User: The target is the phage head-tail adaptor from Clostridium perfringens.

Target sequence: MKVDIGMLRDKCEVVREQITINELGFNEKEYITVCSPYCYREPIDSTAYFSANKSGTTLKYKYYIRRRELDESLFIRYKDKLYNIVHVTKDIRKPLMEILAEVRE

Starting minibinder: NPIIEFTEEQIELGRQHGDALRRARGNPEAAREAEELADELMYIYLQLGEENDVPPAEVHIQLIERVQQ

The predicted pose of the binder on its target:
């Protein structure tokens, strides 16, 4: 699908996981914002997905953001929910990149 | 939203895009030109949107308004 300029009105955060040690000596996870790009997101066609992957029923979304360096070690935060980055698709000849993400429980 | 200050080169690109759009009705070559200009402008809208923390869609609107001055 071709994303046009009028679709780029929403915002998400790309975050990294950081482990710290709290005052009781236990590990705690923090999520530190790397960038906050404007985006467009669309739900994944569940019919094609279930046929190809046999994954569970986890909701998945495709995010379109300005192309930049990031990989699957990062997460998306959107409306106070965290999403695992499943796959990143970039093309040096295109201004937007695609991020396949799934909600984290 | 902040008022975005465009360079003369960006304003000229916006003007060329508008001119091509006006000629595109019934003119496939002008329509192709308009599409190529829109793709080039997308890079500018994304860059300025991030620099100014403004949706790229808003950058587009502001450029249209600036070209019309």
């Amino acid at each position: 699908m071709k994303v046009d300029i009028g679709m780029l009105r929403d915002k998400c955060e790309v975050v990294r996981e950081q482990i710290t040690i709290n005052e009781l000596g236990f590990n705690e996870k923090e999520y530190i914002t790397v960038c906050s790009p404007y985006c467009y997101r669309e739900p994944i066609d569940s019919t094609a997905y279930f046929s190809a992957n046999k994954s569970g029923t986890t909701l998945k979304y495709k995010y379109y953001i300005r192309r930049r360096e990031l990989d699957e070690s990062l997460f998306i935060r959107y409306k106070d929910k965290l999403y695992n980055i499943v796959h990143v698709t970039k093309d040096i000849r295109k201004p937007l990149m695609e991020i396949l993400a799934e909600v984290r429980e | 939203n902040p008022i975005i200050e465009f360079t003369e080169e960006q304003i000229e690109l916006g003007r060329q895009h508008g001119d091509a759009l006006r000629r595109a009705r019934g003119n496939p070559e002008a329509a192709r030109e308009a599409e190529e200009l829109a793709d080039e402008l997308m890079y500018i809208y994304l860059q300025l949107g991030e620099e100014n923390d403004v949706p790229p869609a808003e950058v587009h609107i502001q450029l249209i308004e600036r070209v019309q001055q």

All structures and effects on binding here are computed estimates, and none is measured.

If the starting binder acquires M42N, which way does binding move?

Expert: Upward, according to the prediction. Binder Met42, in helix 2, lies against target Asp4, Ile5, Leu8 and Pro95, whereas the smaller, polar Asn42 keeps only Ile5. Binder Leu46 gains contact with target Ile5, but other links disappear, including the salt bridge from binder Asp39 to target Lys2. These contacts don't explain the gain. This candidate becomes the parent, the design on which further substitutions are made.

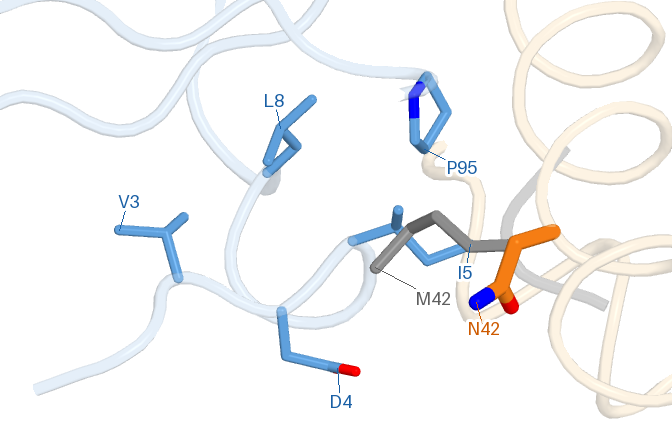
M42N, with the old side chain in gray, the new one in orange, and target residues including Asp4, Ile5, Leu8 and Pro95 in blue. These views use one predicted model apiece and draw its polar contacts as dashes; the text follows the consensus of the predictions, so the two can differ.

User: Does the G49Y candidate lose affinity for the target?

Expert: Yes, predicted affinity falls sharply. Binder Gly49, in helix 2, only grazes target Tyr38, and with tyrosine in its place no reliable bound arrangement emerges. Glycine has no side chain, so a likely reading is that the helix passes too close to the target here to admit an aromatic ring. The parent keeps Gly49.

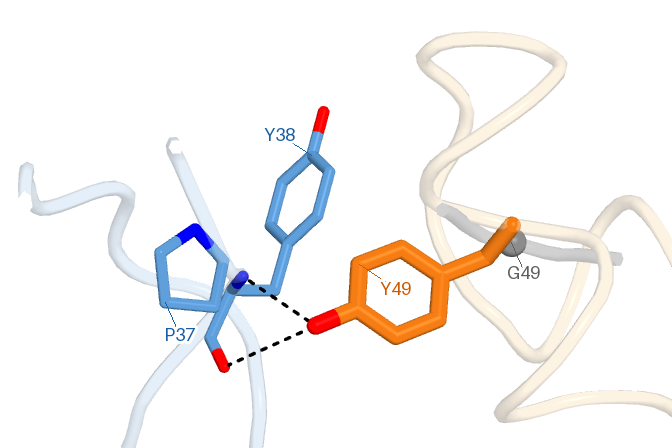
G49Y beside target Pro37 and Tyr38.

User: What's the verdict on E50K?

Expert: Very unfavourable, with much weaker binding predicted. Binder Glu50, in helix 2, forms salt bridges with target Arg66 and Arg68. The lysine candidate cannot be placed on the target with confidence, plausibly because it brings a positive charge to a patch that is already positive. Glu50 stays.

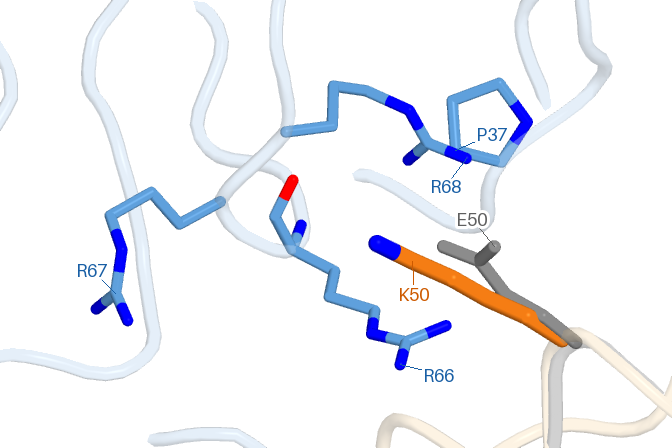
E50K laid onto the parent's pose, near target Arg66, Arg67 and Arg68.

User: Should I prioritize Q47E when choosing which binders to make?

Expert: There is no particular reason to, as predicted binding is about the same. Binder Gln47, in helix 2, rests against target Arg66, and so does Glu47. The new negative charge forms no salt bridge, so merely being near an arginine seems insufficient. The parent is unchanged.

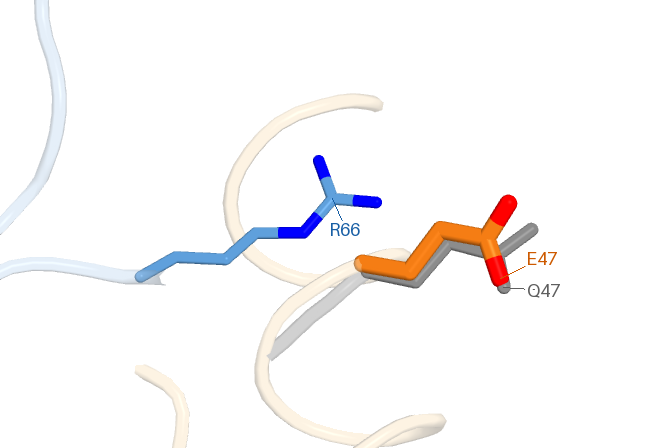
Q47E next to target Arg66.

User: Is the L46E candidate a stronger binder than the parent?

Expert: No, it is predicted to be far weaker. Binder Leu46, in helix 2, nestles among target Ile5, Arg66, Pro95 and Leu96, while glutamate yields no convincing complex. Despite the arginine, these surroundings are largely nonpolar, and burying a charge in them is probably costly. Leu46 is retained.

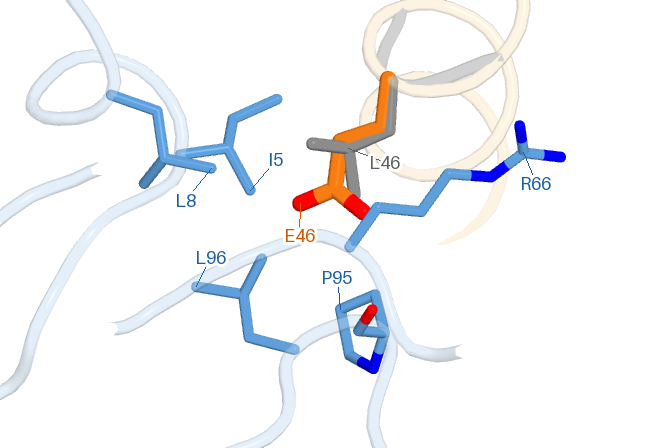
L46E overlaid on the parent's pose, among target Ile5, Arg66, Pro95 and Leu96.

User: Suppose the parent takes on E50D. Where does binding go?

Expert: Downward, in the prediction. Like glutamate, binder Asp50 makes salt bridges with target Arg66 and Arg68, but it leans on target Pro37 instead of Arg66. Binder Pro56 also loses touch with target Tyr38. The shorter side chain may reach the arginines only at some cost to the surrounding fit. The parent keeps glutamate.

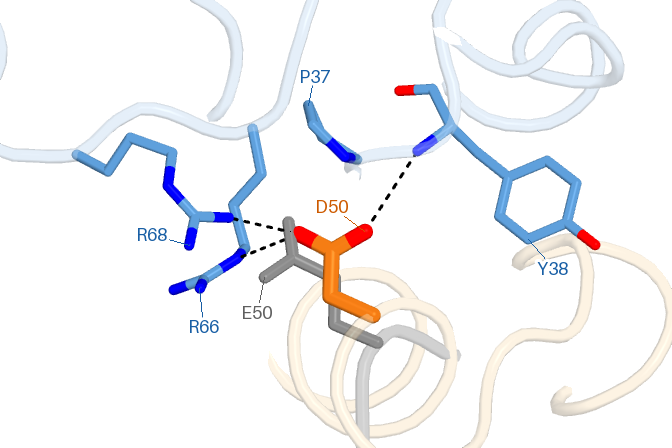
E50D with target Pro37, Tyr38, Arg66 and Arg68.

User: Does E50N cost the binder affinity?

Expert: Yes, a large loss is predicted. Binder Glu50 pairs with target Arg66 and Arg68, but with asparagine the binder's position becomes uncertain. Asparagine is about the size of aspartate and fares worse, which suggests that losing the charge matters beyond any loss of reach. This candidate is set aside.

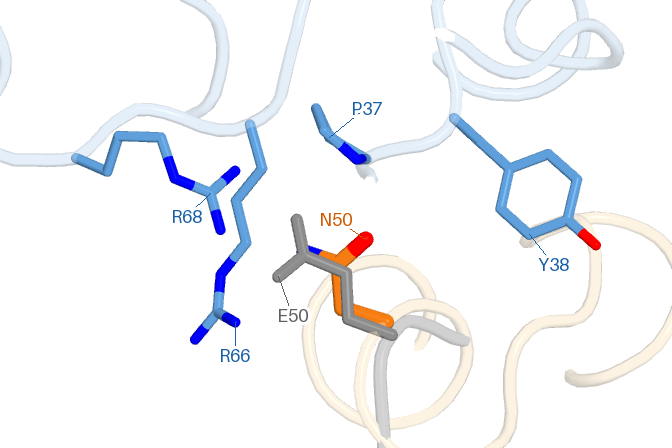
E50N placed on the parent's pose, beside target Pro37, Tyr38, Arg66 and Arg68.

User: How do you judge Y45F?

Expert: Neutral, with computed binding essentially unchanged. Binder Tyr45, in helix 2, sits against target Ile5, and phenylalanine preserves that contact. The ring apparently does the work, with little help from the hydroxyl. Tyr45 remains in the parent.

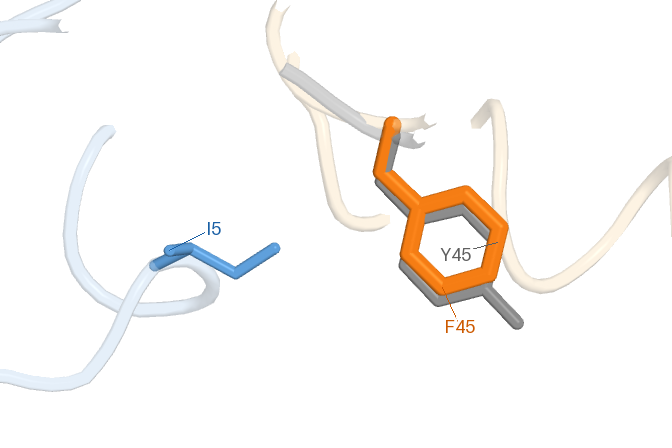
Y45F alongside target Ile5.

User: Does Q47W deserve priority among binders to make?

Expert: Not especially, since expected binding stays level. Binder Trp47 only brushes target Arg66, which Gln47 contacts more fully. Meanwhile, binder Asp53 and the backbone of binder Val54 gain hydrogen bonds to target Tyr38. These shifts may offset each other, and together with Q47E they suggest a tolerant position. The parent keeps Gln47.

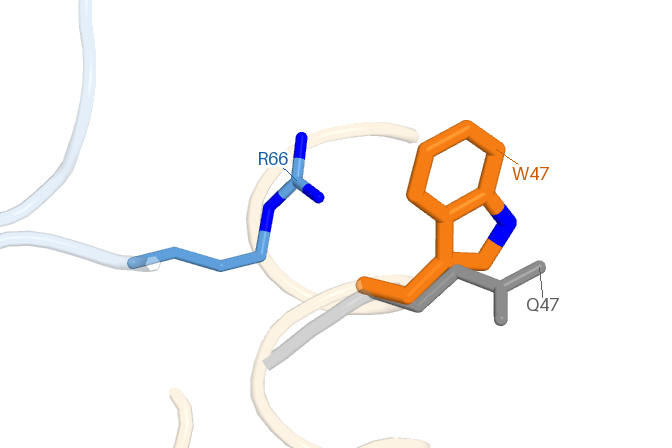
Q47W near target Arg66.

User: Does the E50Q candidate bind more tightly than the parent?

Expert: No, its modelled binding is much weaker. Glutamine nearly matches binder Glu50 in shape but cannot form its salt bridges with target Arg66 and Arg68, and no dependable complex results. With length preserved, this comparison points strongly to a need for negative charge. Glu50 stays.

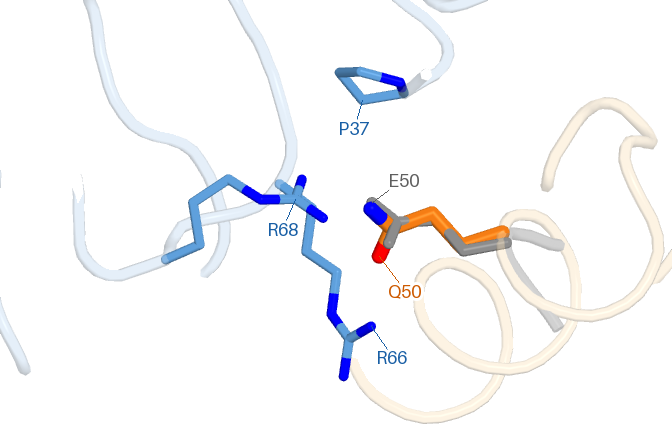
E50Q superimposed on the parent's pose, with target Pro37, Arg66 and Arg68.

User: If the parent acquires N42F, in which direction does binding move?

Expert: It is predicted to rise. Binder Asn42 touches only target Ile5, whereas Phe42 spreads across target Asp4, Ile5, Leu8, Pro95 and Leu96. Binder Tyr43 gains packing and a hydrogen bond with target Arg66, and binder Asp39 meets target Pro95, although binder Leu46, Glu50 and Pro56 each give up some packing.

The rigid ring probably fits this mostly nonpolar patch well. Hydrophobicity alone cannot be the reason, because methionine fares worse than asparagine. The Phe42 candidate becomes the parent.

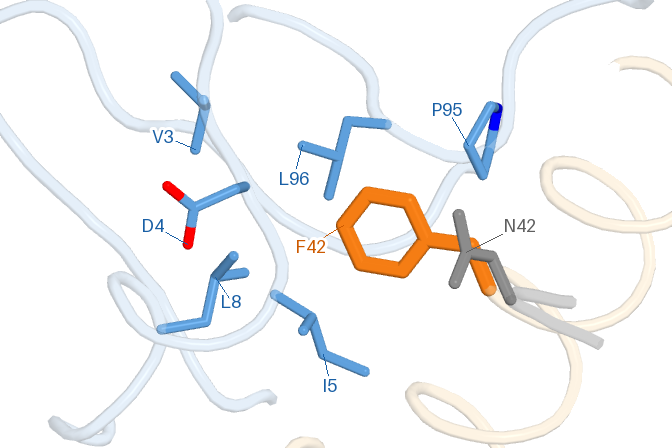
N42F among target Asp4, Ile5, Leu8, Pro95 and Leu96.

User: Is affinity lost with Y43W?

Expert: Yes, computed affinity drops. Binder Tyr43, in helix 2, hydrogen-bonds to target Arg66 and the backbone of Arg67, and also touches Pro95. Trp43 lies along target Arg67, Arg93, Lys94 and Pro95 without those bonds, while binder Asp39 and Glu50 lose packing. A larger ring apparently cannot make up for the missing polar links. The parent retains Tyr43.

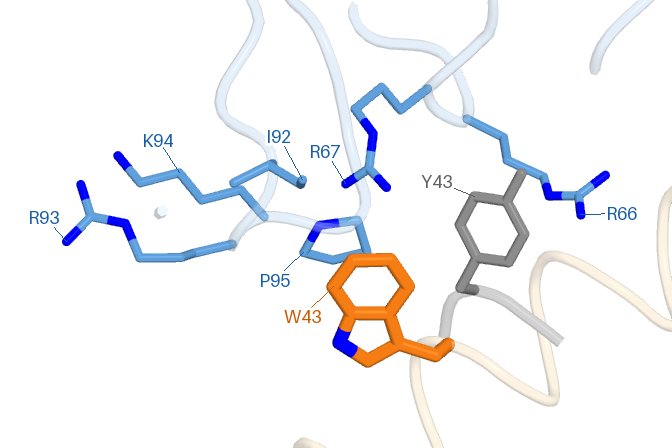
Y43W with target Arg66, Arg67, Arg93, Lys94 and Pro95.

User: What's the verdict on Y43D?

Expert: Neutral, as predicted binding holds about steady. Binder Asp43 trades tyrosine's packing and hydrogen bonds for a salt bridge with target Arg66. Binder Glu50 loses its own bridge to that arginine, and binder Asp39 leaves target Pro95. Set beside Y43W, this suggests that a polar link to target Arg66 matters more here than bulk. The substitution is not carried forward.

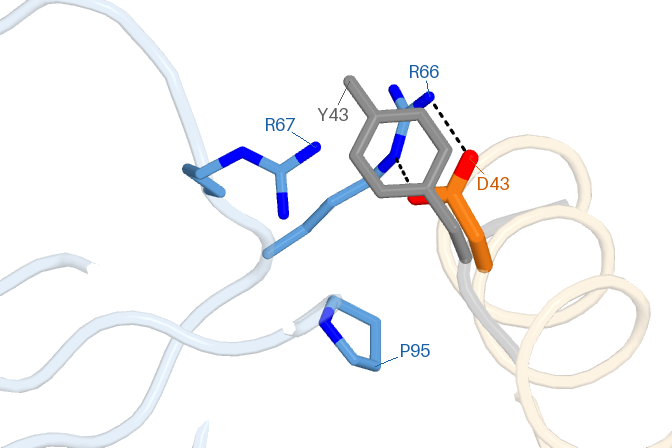
Y43D beside target Arg66, Arg67 and Pro95.

User: Should D53G move up my list of binders to make?

Expert: Nothing argues for it, with modelled binding about equal. Binder Asp53, in the loop after helix 2, forms a salt bridge with target Lys11 and a backbone hydrogen bond to target Tyr38. Glycine keeps the backbone bond and drops the bridge, which therefore looks dispensable. The parent stays as it is.

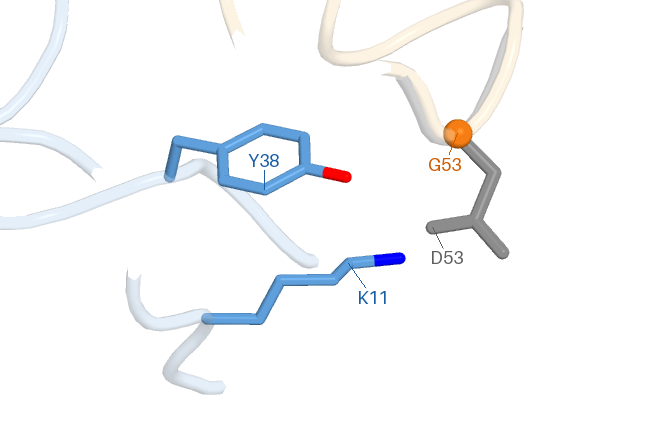
D53G near target Lys11 and Tyr38.

User: Is the P56M candidate stronger than the parent?

Expert: No, it is expected to bind far more weakly. Binder Pro56, at the start of helix 3, fits against target Ile5 and Tyr38. With methionine, the prediction settles on no trustworthy placement. Proline may supply both a compact contact and a constrained backbone, though this result cannot separate those roles. Pro56 is kept.

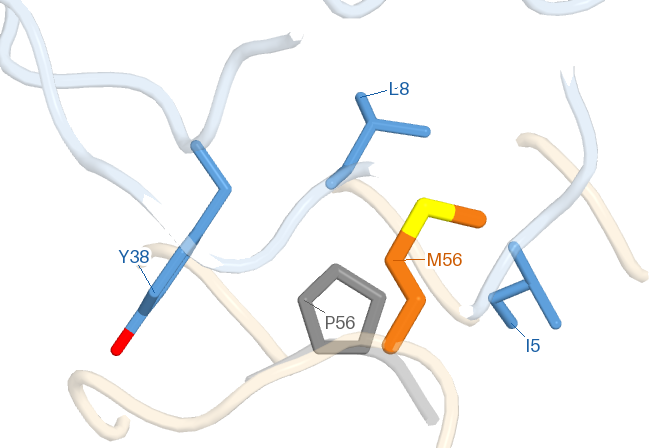
P56M laid onto the parent's pose, with target Ile5, Leu8 and Tyr38.

User: With L46V added to the parent, which way does binding shift?

Expert: Downward, by the prediction. Binder Leu46 reaches target Arg66, Pro95 and Leu96. Val46 keeps target Arg66 and picks up Leu8 but loses Pro95 and Leu96, and binder Asp39 also parts from target Pro95. Valine is nonpolar, yet probably too short to fill this space. Leucine stays.

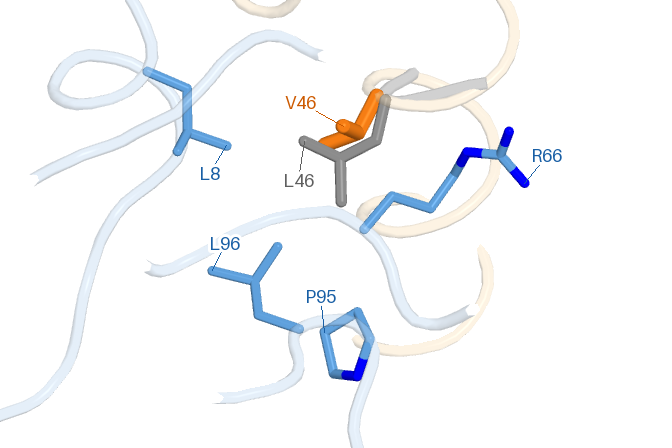
L46V among target Leu8, Arg66, Pro95 and Leu96.

User: Does the L48R candidate give up any affinity?

Expert: No, predicted affinity is roughly preserved. Neither leucine nor arginine at binder position 48, in helix 2, makes a lasting contact with the target, which likely explains the tolerance. Binder Tyr43 loses its hydrogen bond to the backbone of target Arg67 without evident cost. The parent keeps Leu48.

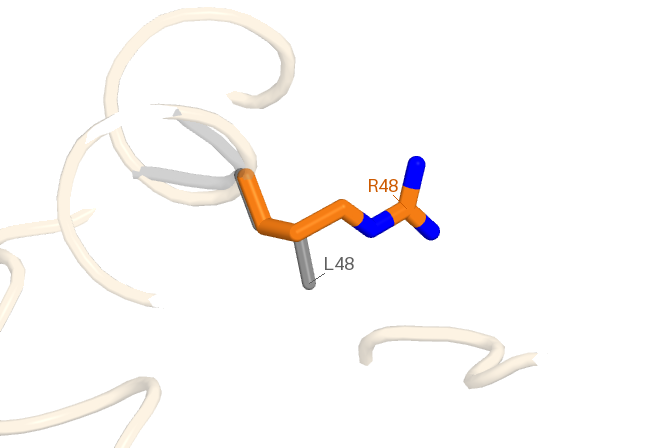
L48R, with no target residue close enough to be drawn.

User: What's your assessment of P55R?

Expert: Favourable, with improved binding predicted. Binder Pro55, in the loop before helix 3, touches target Tyr38. Arg55 keeps that contact and adds a hydrogen bond from its own backbone to the same tyrosine. It also lies along target Arg9 and hydrogen-bonds to that residue's backbone. This brings positive charges close together, but the added bonds and packing appear to outweigh the repulsion. This candidate becomes the parent.

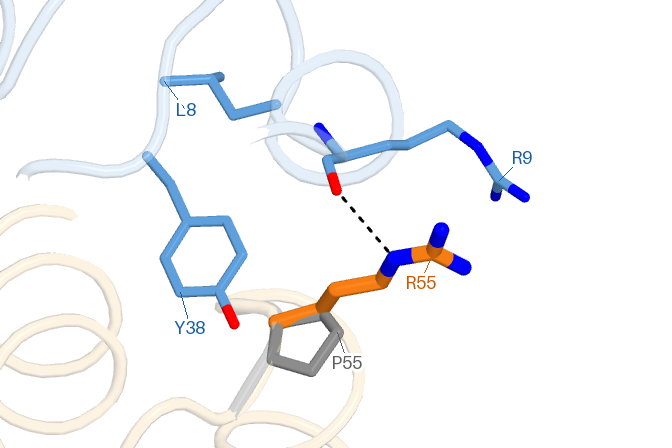
P55R beside target Leu8, Arg9 and Tyr38.

User: On this parent, should I prioritize E50K?

Expert: No, deprioritize it, because predicted binding falls steeply. Binder Glu50 now rests on target Ser36 and Pro37 while bridging to Arg66 and Arg68, and lysine again leaves no credible bound structure. The gains at binder positions 42 and 55 seem unable to offset a reversed charge here. The parent is unchanged.

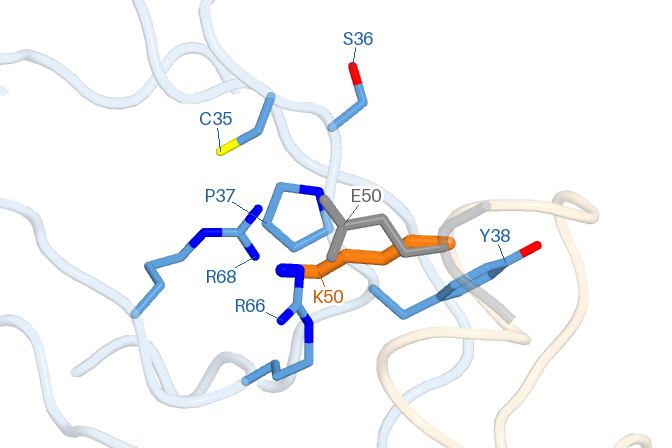
E50K overlaid on the parent's pose, near target Ser36, Pro37, Arg66 and Arg68.

User: Which design comes out best overall?

Expert: The current parent, which is predicted to bind far better than the start. It carries M42F+P55R, with position 42 reached by way of asparagine.

Its sequence is: NPIIEFTEEQIELGRQHGDALRRARGNPEAAREAEELADELFYIYLQLGEENDVRPAEVHIQLIERVQQ

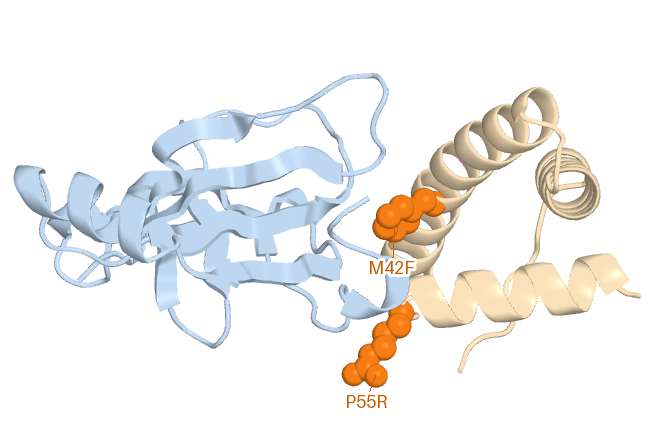
The whole final complex, with the target in pale blue, the binder in pale orange and the side chains that differ from the start as orange spheres.

User: What does this target want from a binder?

Expert: The predictions favour an interface built on binder helix 2, the following loop and the start of helix 3. Binder position 50 needs a negative charge facing target Arg66 and Arg68, preferably with glutamate's reach. The nonpolar patch around target Ile5, Pro95 and Leu96 is best served, among the residues tried, by binder Phe42 and Leu46. Binder position 43 does best with a polar link to target Arg66, from tyrosine or aspartate. Around target Tyr38 and Arg9, the favoured binder residues are tiny Gly49, long, hydrogen-bonding Arg55 and compact Pro56.

Binder positions 45, 47, 48 and 53 tolerate the substitutions tried, though only aromatic rings are compared at 45. The predictions argue against a neutral or positive residue at binder position 50, an acidic or shorter one at 46, tryptophan at 43, a bulky ring at 49 and methionine in place of Pro56.